# Shaping a nanobody against a MORN repeat protein

A tryptophan lies among phenylalanines on the strands of our target, a MORN repeat protein. Around this aromatic patch are a glutamate, a glutamine and several arginines and lysines.

Target sequence: MMPEPFETRHKDGSLRARGQTEDGRETGYWEFFRKDGTRLRTGHFEAGRQVGEWTTYDAHGMPYKTTRMKG

Starting nanobody (VHH): QVQLQESGGGLVQAGESLRLSCAASGGTDDLYRSGWFRQAPGKEREFVASISFIGRTTYAMDFVKGRFTISRDNSKNTLYLQMNSLKPEDTAVYYCAAITLGDPETGDFADGYWGQGTQVTVSS

Backbone model:
Amino acid sequence: MMPEPFETRHKDGSLRARGQTEDGRETGYWEFFRKDGTRLRTGHFEAGRQVGEWTTYDAHGMPYKTTRMKG
Amino acid sequence: QVQLQESGGGLVQAGESLRLSCAASGGTDDLYRSGWFRQAPGKEREFVASISFIGRTTYAMDFVKGRFTISRDNSKNTLYLQMNSLKPEDTAVYYCAAITLGDPETGDFADGYWGQGTQVTVSS
């Protein structure tokens, strides 16, 4: 029942995403990255569904957009 | 910003196989889910299968299970649908669809990105 760490990589080997899964589904806090290593987007999953607020970052690391998932 | 293009449709005989492809371009780094839908003449569009960015697959109920397989080649940004043991009732336009992280805010394919479709016709 404990979440397991999970990460994926772009084809060039750089980190694409990291977070955790539980029962094979995305859960908890996740971070997504561009190929150049800058943070692209963060947010939460619950049972494989995006939930709550998702934040998009610019290439300088500054948040510039927040989306609250509706359902 | 994401652009999707289906290919691989055509006319086949019942019992034969086809593989559909969907090439994705544009802002593909934040694709969250990709999937296949189909629409037969005079019918509503129906879900066929989807795959998440971690590789978790979901299939429409029993009518496709065991005959259709969704897969993805991330190095080519290409989504596939392998269709085996095709039946005349599988005749439809097949659409590729995708949604990105946090957009649409509904999380629904209906509000996502769509290809133009590829015709699959299965004769008896």

Every structure and outcome here comes from computation, and none from measurement. Numbering runs sequentially along each chain, without an antibody scheme. Each variant is made from the best design so far, the parent, and compared with it.

## 1. Y32H

What does Y32H, in CDR1, do to affinity for the target?

Result: Predicted affinity increases, and this variant becomes the parent.

Like the tyrosine, His32 rests against target Phe45 and Gln50 and hydrogen-bonds to the Gly48 backbone. It adds hydrogen bonds to target Glu26 and Gln50, so a smaller ring that can both donate and accept may suit this polar border better.

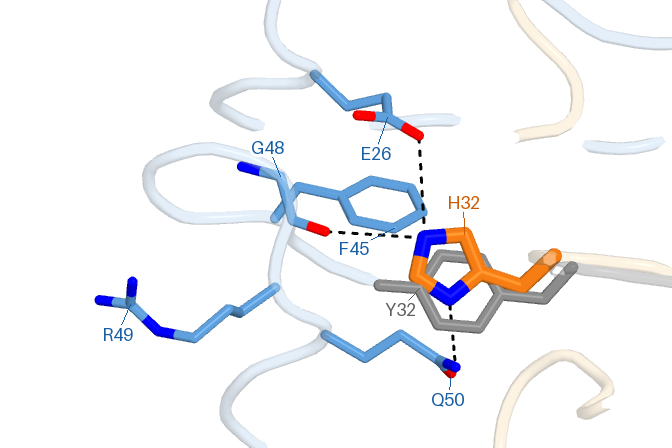
Y32H near target Glu26, Phe45, Gly48 and Gln50, with the old side chain gray, the new one orange and target residues blue. Here and below, any dashes link polar atoms that lie close in one sampled model; the text goes by what most predictions agree on, which may be fewer bonds.

## 2. S52K

Is S52K, in CDR2, bad news for binding?

Result: Yes, predicted binding suffers badly. The parent stays.

Ser52 only grazes target Glu26. We might expect lysine to pair with that glutamate, but the variant has no reliable pose. Perhaps a long side chain lacks room here.

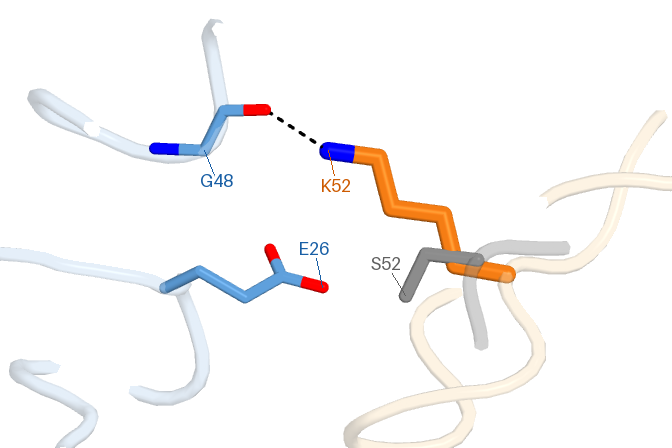
S52K beside target Glu26 and Gly48.

## 3. I54F

With I54F, in CDR2, is binding increased, decreased or unchanged?

Result: Greatly decreased in the prediction, so we keep the parent.

Ile54 nestles against target Phe6, Arg25 and Glu26. With phenylalanine, the binder cannot be placed with confidence. Both side chains are hydrophobic, which points to the ring's size or shape as the likely trouble.

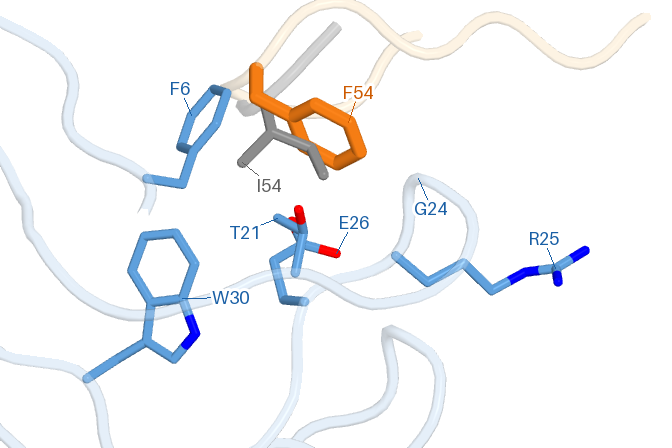
I54F among target Phe6, Arg25, Glu26 and Trp30.

## 4. E105D and T106D

Is the variant with E105D and T106D, both in CDR3, a poorer binder than the parent?

Result: Yes, it is predicted to be poorer, and neither substitution is kept.

Glu105 touches target Thr67 and Lys70, with a backbone-to-backbone hydrogen bond to the lysine. Asp105 trades that bond for a salt bridge and leaves Thr67. Thr106 only brushes target Lys70, whereas Asp106 bonds to the target's Gln50 backbone. Meanwhile, binder His32 and Leu101 lose hydrogen bonds to target Glu26 and Arg41. The losses may outweigh the gains, but we cannot blame either substitution alone.

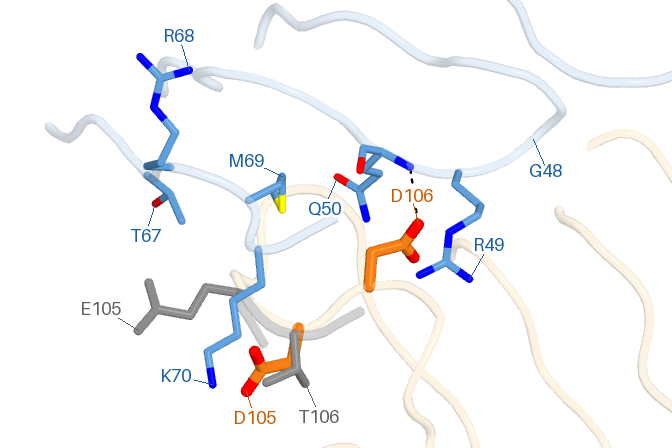
E105D and T106D with target Gln50, Thr67 and Lys70.

## 5. I54R and R56I

Does the nanobody bind worse after I54R and R56I, in CDR2?

Result: Yes, it is predicted to bind far worse. The parent stands.

Binder Arg56 lies against target Arg25, close to a like charge. The swap removes that arginine but puts another in Ile54's place beside target Phe6 and Arg25, and no dependable pose emerges. Lost hydrophobic packing is a plausible cause, though the two effects are not separated.

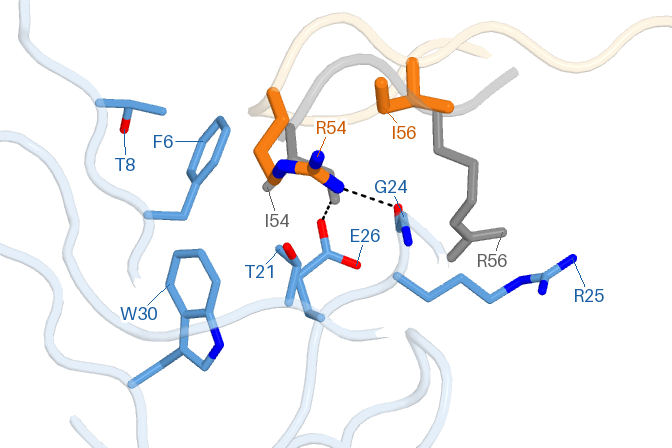
I54R and R56I near target Phe6, Arg25, Glu26 and Trp30.

## 6. H32Y and R33E

How do H32Y and R33E, in CDR1, affect affinity?

Result: Computed affinity falls sharply, and both are dropped.

Tyr32 retains contact with target Phe45 but makes none of histidine's hydrogen bonds. Neither Arg33 nor Glu33 steadily touches the target. Undoing the first substitution probably explains part of the fall, and the charge reversal may disturb the loop indirectly.

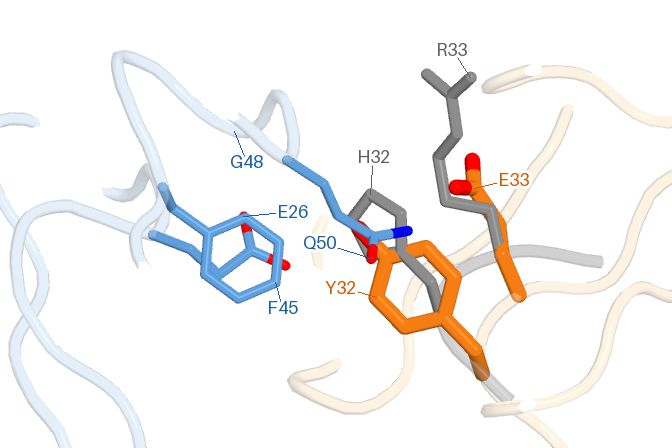
H32Y and R33E with target Glu26, Phe45, Gly48 and Gln50.

## 7. E105R

Does E105R, in CDR3, spell trouble for binding?

Result: No, good news: predicted binding rises, and Arg105 joins His32 in the parent.

Glu105 lies against target Thr67 and Lys70, while Arg105 finds no steady partner. Elsewhere, binder Asp29 gains a backbone hydrogen bond to target Arg16, and binder Leu101 loses one to target Arg41. These contacts do not explain the improvement.

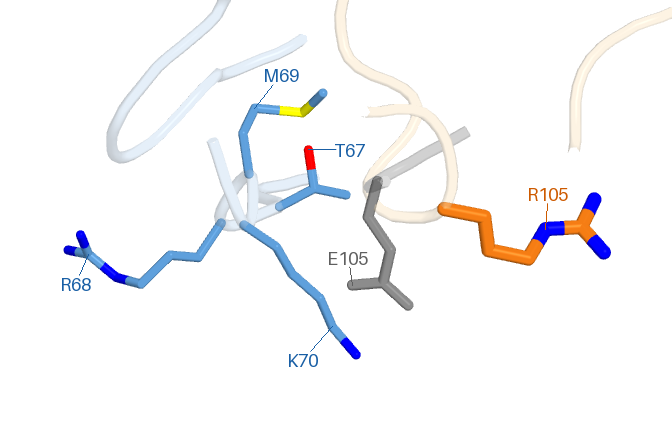
E105R alongside target Thr67, Arg68, Met69 and Lys70.

## 8. F53G

Would you class binding after F53G, in CDR2, as increased, decreased or unchanged?

Result: Decreased, by a wide predicted margin. Phe53 stays.

The binder's Phe53 meets target Glu26 and the aromatic patch of Trp30, Phe32 and Phe45. Glycine has no side chain to cover that surface, and the variant finds no convincing pose. The ring appears to be an anchor.

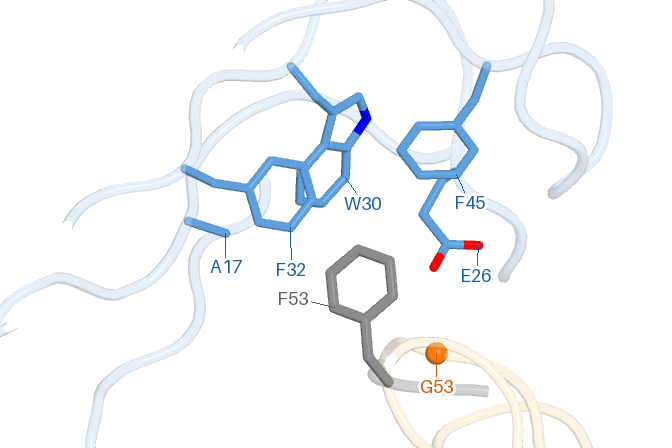
F53G facing target Glu26, Trp30, Phe32 and Phe45.

## 9. D103E

Does D103E, in CDR3, make a poorer binder than the parent?

Result: No, a roughly equivalent one by prediction. The parent is unchanged.

Asp103 skims target Gln50 and Met69. Glutamate, one carbon longer, reaches a salt bridge with target Lys65. Binder Arg105 also gains contacts, while binder Gly102 loses its backbone hydrogen bond to target Thr67. A new salt bridge need not bring a net gain, since charges must shed water to pair.

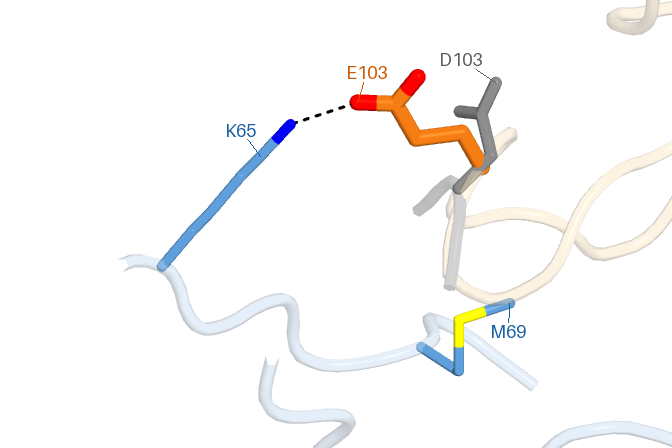
D103E near target Lys65 and Met69.

## 10. S52Y and L101T

Is binding worse with S52Y in CDR2 and L101T in CDR3?

Result: Yes, modelled binding is far worse, and neither is carried forward.

In the parent, Ser52 scarcely reaches target Glu26, and Leu101 presses against target Phe32 and Trp54. The variant has no trustworthy pose. Tyrosine could crowd its position, the shorter, polar threonine could forfeit hydrophobic contact, or both.

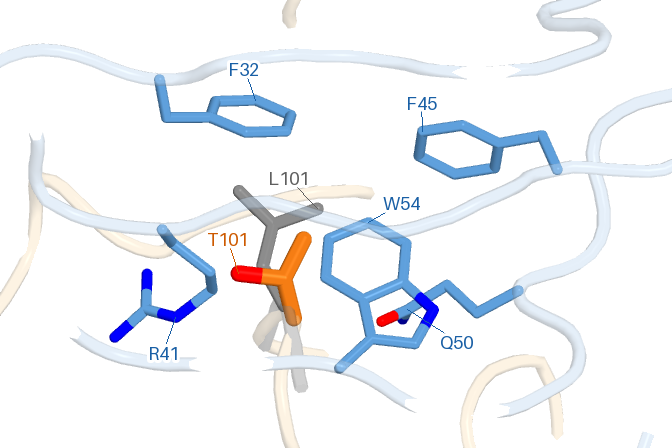
L101T, with the variant laid onto the earlier design's pose, near target Phe32, Arg41 and Trp54.

## 11. H32D and D103E

What happens to affinity with H32D in CDR1 and D103E in CDR3?

Result: Predicted affinity increases, and both enter the parent.

Asp32 keeps contact with target Phe45 and a hydrogen bond to Gln50, but gives up histidine's bonds to Glu26 and Gly48. It also sits near Glu26's like charge. That target glutamate, however, gains a hydrogen bond from binder Ser52 and a salt bridge from binder Arg56, whose charge is no longer close to that of target Arg25. Glu103 again pairs with target Lys65.

Because D103E alone is neutral, Asp32 seems necessary for the gain, perhaps through this rearrangement. Whether it needs Glu103 is untested.

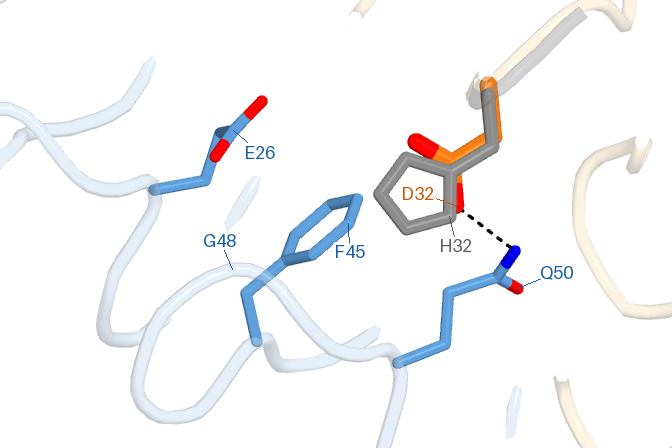
H32D among target Glu26, Phe45, Gly48 and Gln50.

## 12. I54M

Is I54M, in CDR2, bad news?

Result: Yes, computed binding suffers, so Ile54 remains.

In this parent, Ile54 touches target Phe6, Glu26 and Trp30. Methionine keeps the first two but exchanges Trp30 for Thr21. A flexible, unbranched chain may fill the space less snugly.

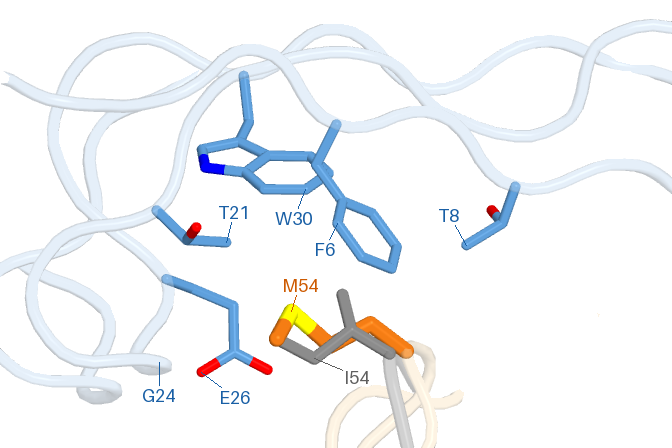
I54M with target Phe6, Thr21, Glu26 and Trp30.

## 13. I54V

Does I54V leave binding increased, decreased or unchanged?

Result: Decreased, according to the prediction. We keep the parent.

Valine retains isoleucine's partners and adds target Thr21. However, binder Arg56 loses its bonds to target Glu26 and Gly48 and again approaches the charge of target Arg25. Together with phenylalanine and methionine, this suggests that position 54 needs a particular shape as well as hydrophobicity.

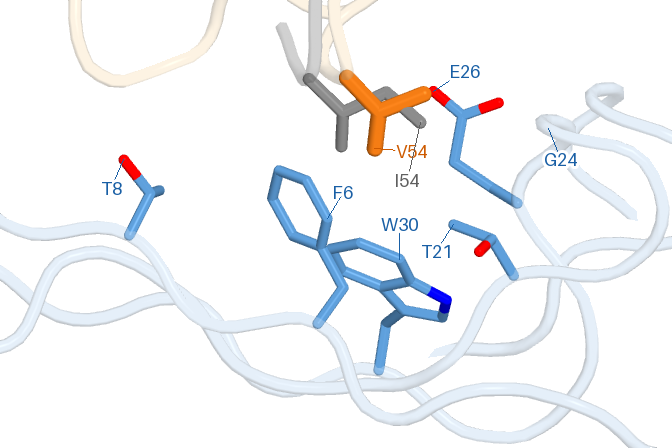
I54V with target Phe6, Thr21, Glu26 and Trp30.

## 14. L31E and D32L

Is the variant carrying L31E and D32L, in CDR1, a poorer binder?

Result: Yes, it is predicted to be much poorer and is set aside.

Glu31 preserves leucine's backbone hydrogen bond to target Arg16. Leu32 shifts from target Phe45 to Phe32, and its side chain cannot hydrogen-bond to Gln50. Binder Asp30 also loses its salt bridge to target Arg41. Lost polarity at position 32 is a reasonable suspect, but this pair does not isolate it.

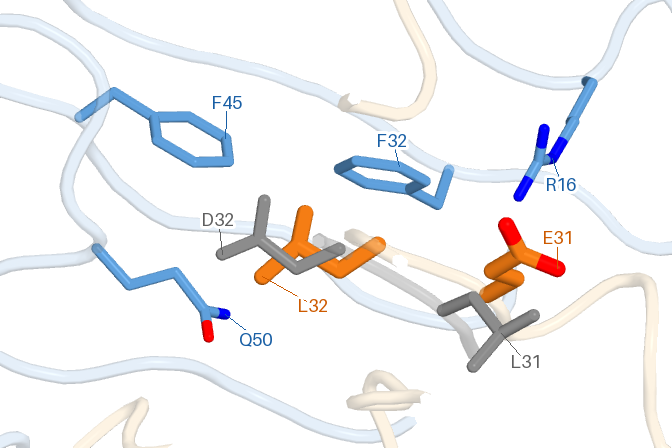
D32L and L31E near target Arg16, Phe32, Phe45 and Gln50.

## 15. D29G

Does the nanobody bind worse after D29G, in CDR1?

Result: No, it is predicted to bind about the same. The parent stays.

Asp29 touches target His10, makes a backbone hydrogen bond to Arg16 and forms a salt bridge with Lys35. Glycine merely brushes target Arg16. Those interactions look useful, yet apparently contribute little overall.

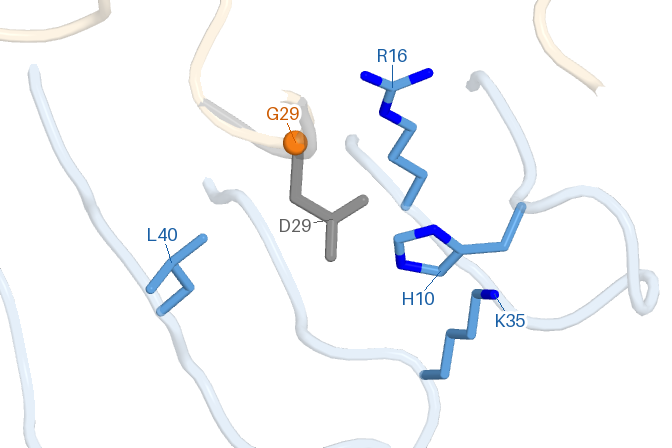
D29G beside target His10, Arg16 and Lys35.

## 16. L31E

What does L31E alone do to affinity?

Result: It has no discernible effect on predicted affinity and is not adopted.

Leu31's backbone hydrogen bond to target Arg16 gives way to a glancing contact, with no salt bridge. Binder Arg33 gains a bond to the target's Gly48 backbone. The neutral outcome points to D32L, alone or in combination, as the problem in variant 14.

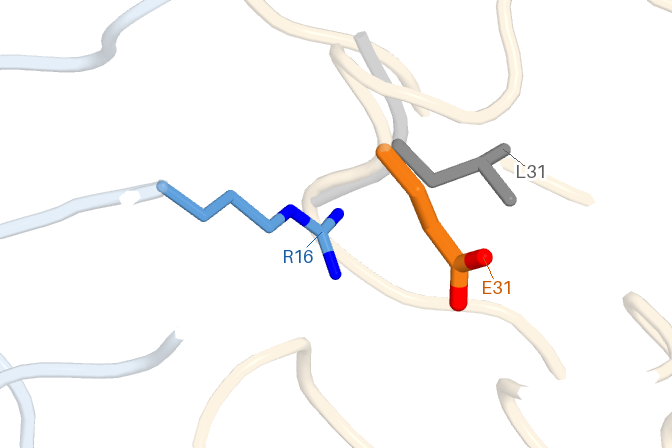
L31E next to target Arg16.

## 17. T28S and L101G

Are T28S in CDR1 and L101G in CDR3 bad news for binding?

Result: Yes, predicted binding suffers severely, and both are discarded.

Thr28 hardly meets target Arg16, whereas Leu101 lies against target Phe32, Arg41 and Trp54. The variant cannot be positioned reliably. Losing leucine is the likelier cause, consistent with variant 10, although position 101 is never changed alone.

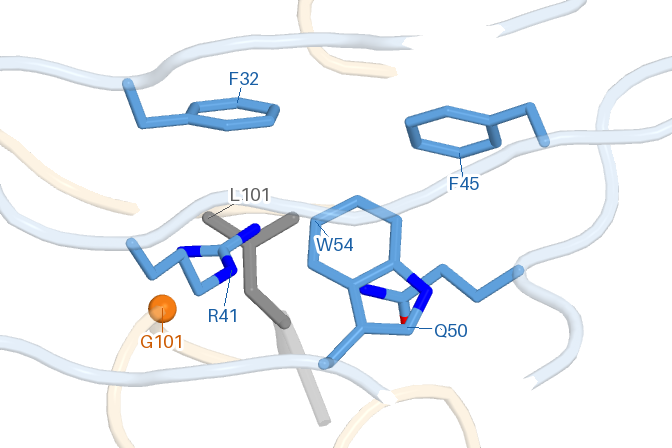
L101G facing target Phe32, Arg41 and Trp54.

## 18. F53W

After F53W, in CDR2, is binding increased, decreased or unchanged?

Result: Predicted binding is greatly decreased, and the parent is retained.

Phe53 fits among target Ala17, Glu26, Trp30, Phe32 and Phe45. Tryptophan is also aromatic, yet yields no credible pose. Since glycine fares badly too, the space seems matched to phenylalanine's size.

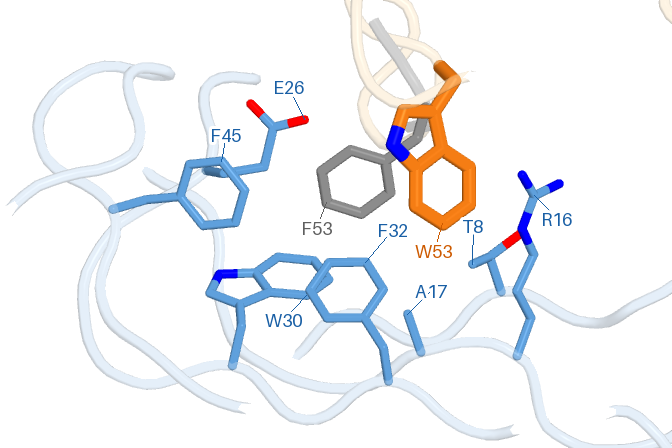
F53W among target Ala17, Glu26, Trp30, Phe32 and Phe45.

## What the target wants

The best design is variant 11, carrying Y32D, D103E and E105R relative to the start. It is predicted to bind far better than the starting nanobody, with a confidently modelled interface.

Final sequence: QVQLQESGGGLVQAGESLRLSCAASGGTDDLDRSGWFRQAPGKEREFVASISFIGRTTYAMDFVKGRFTISRDNSKNTLYLQMNSLKPEDTAVYYCAAITLGEPRTGDFADGYWGQGTQVTVSS

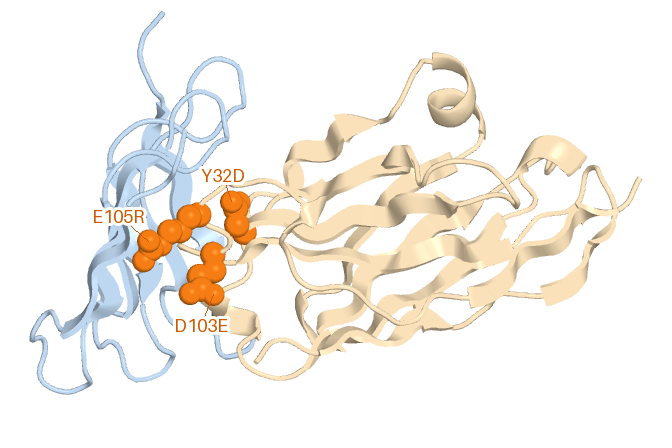
The final complex, with the target pale blue, the binder pale orange and the side chains that differ from the start as orange spheres.

The predictions favor closely fitted hydrophobic side chains on the target's aromatics: binder Phe53 on target Trp30, Phe32 and Phe45, and binder Ile54 on target Phe6 and Trp30. Binder Leu101, on target Phe32 and Trp54, probably belongs with them, though its evidence comes from paired substitutions.

Beside this core, they favor a compact polar residue at binder position 32 that hydrogen-bonds to target Gln50. In the best model, a small Ser52 and a positive Arg56 engage target Glu26. Arginine is preferred to glutamate at binder position 105 for reasons that remain unclear, while positions 29, 31 and 103 tolerate the single substitutions tried.

The predictions argue against bulk at binder position 52, a different size or shape at 53 or 54, and probably leucine at 32 or a smaller residue at 101. They favor preserving the fit on the aromatic patch and exploring the polar positions around it.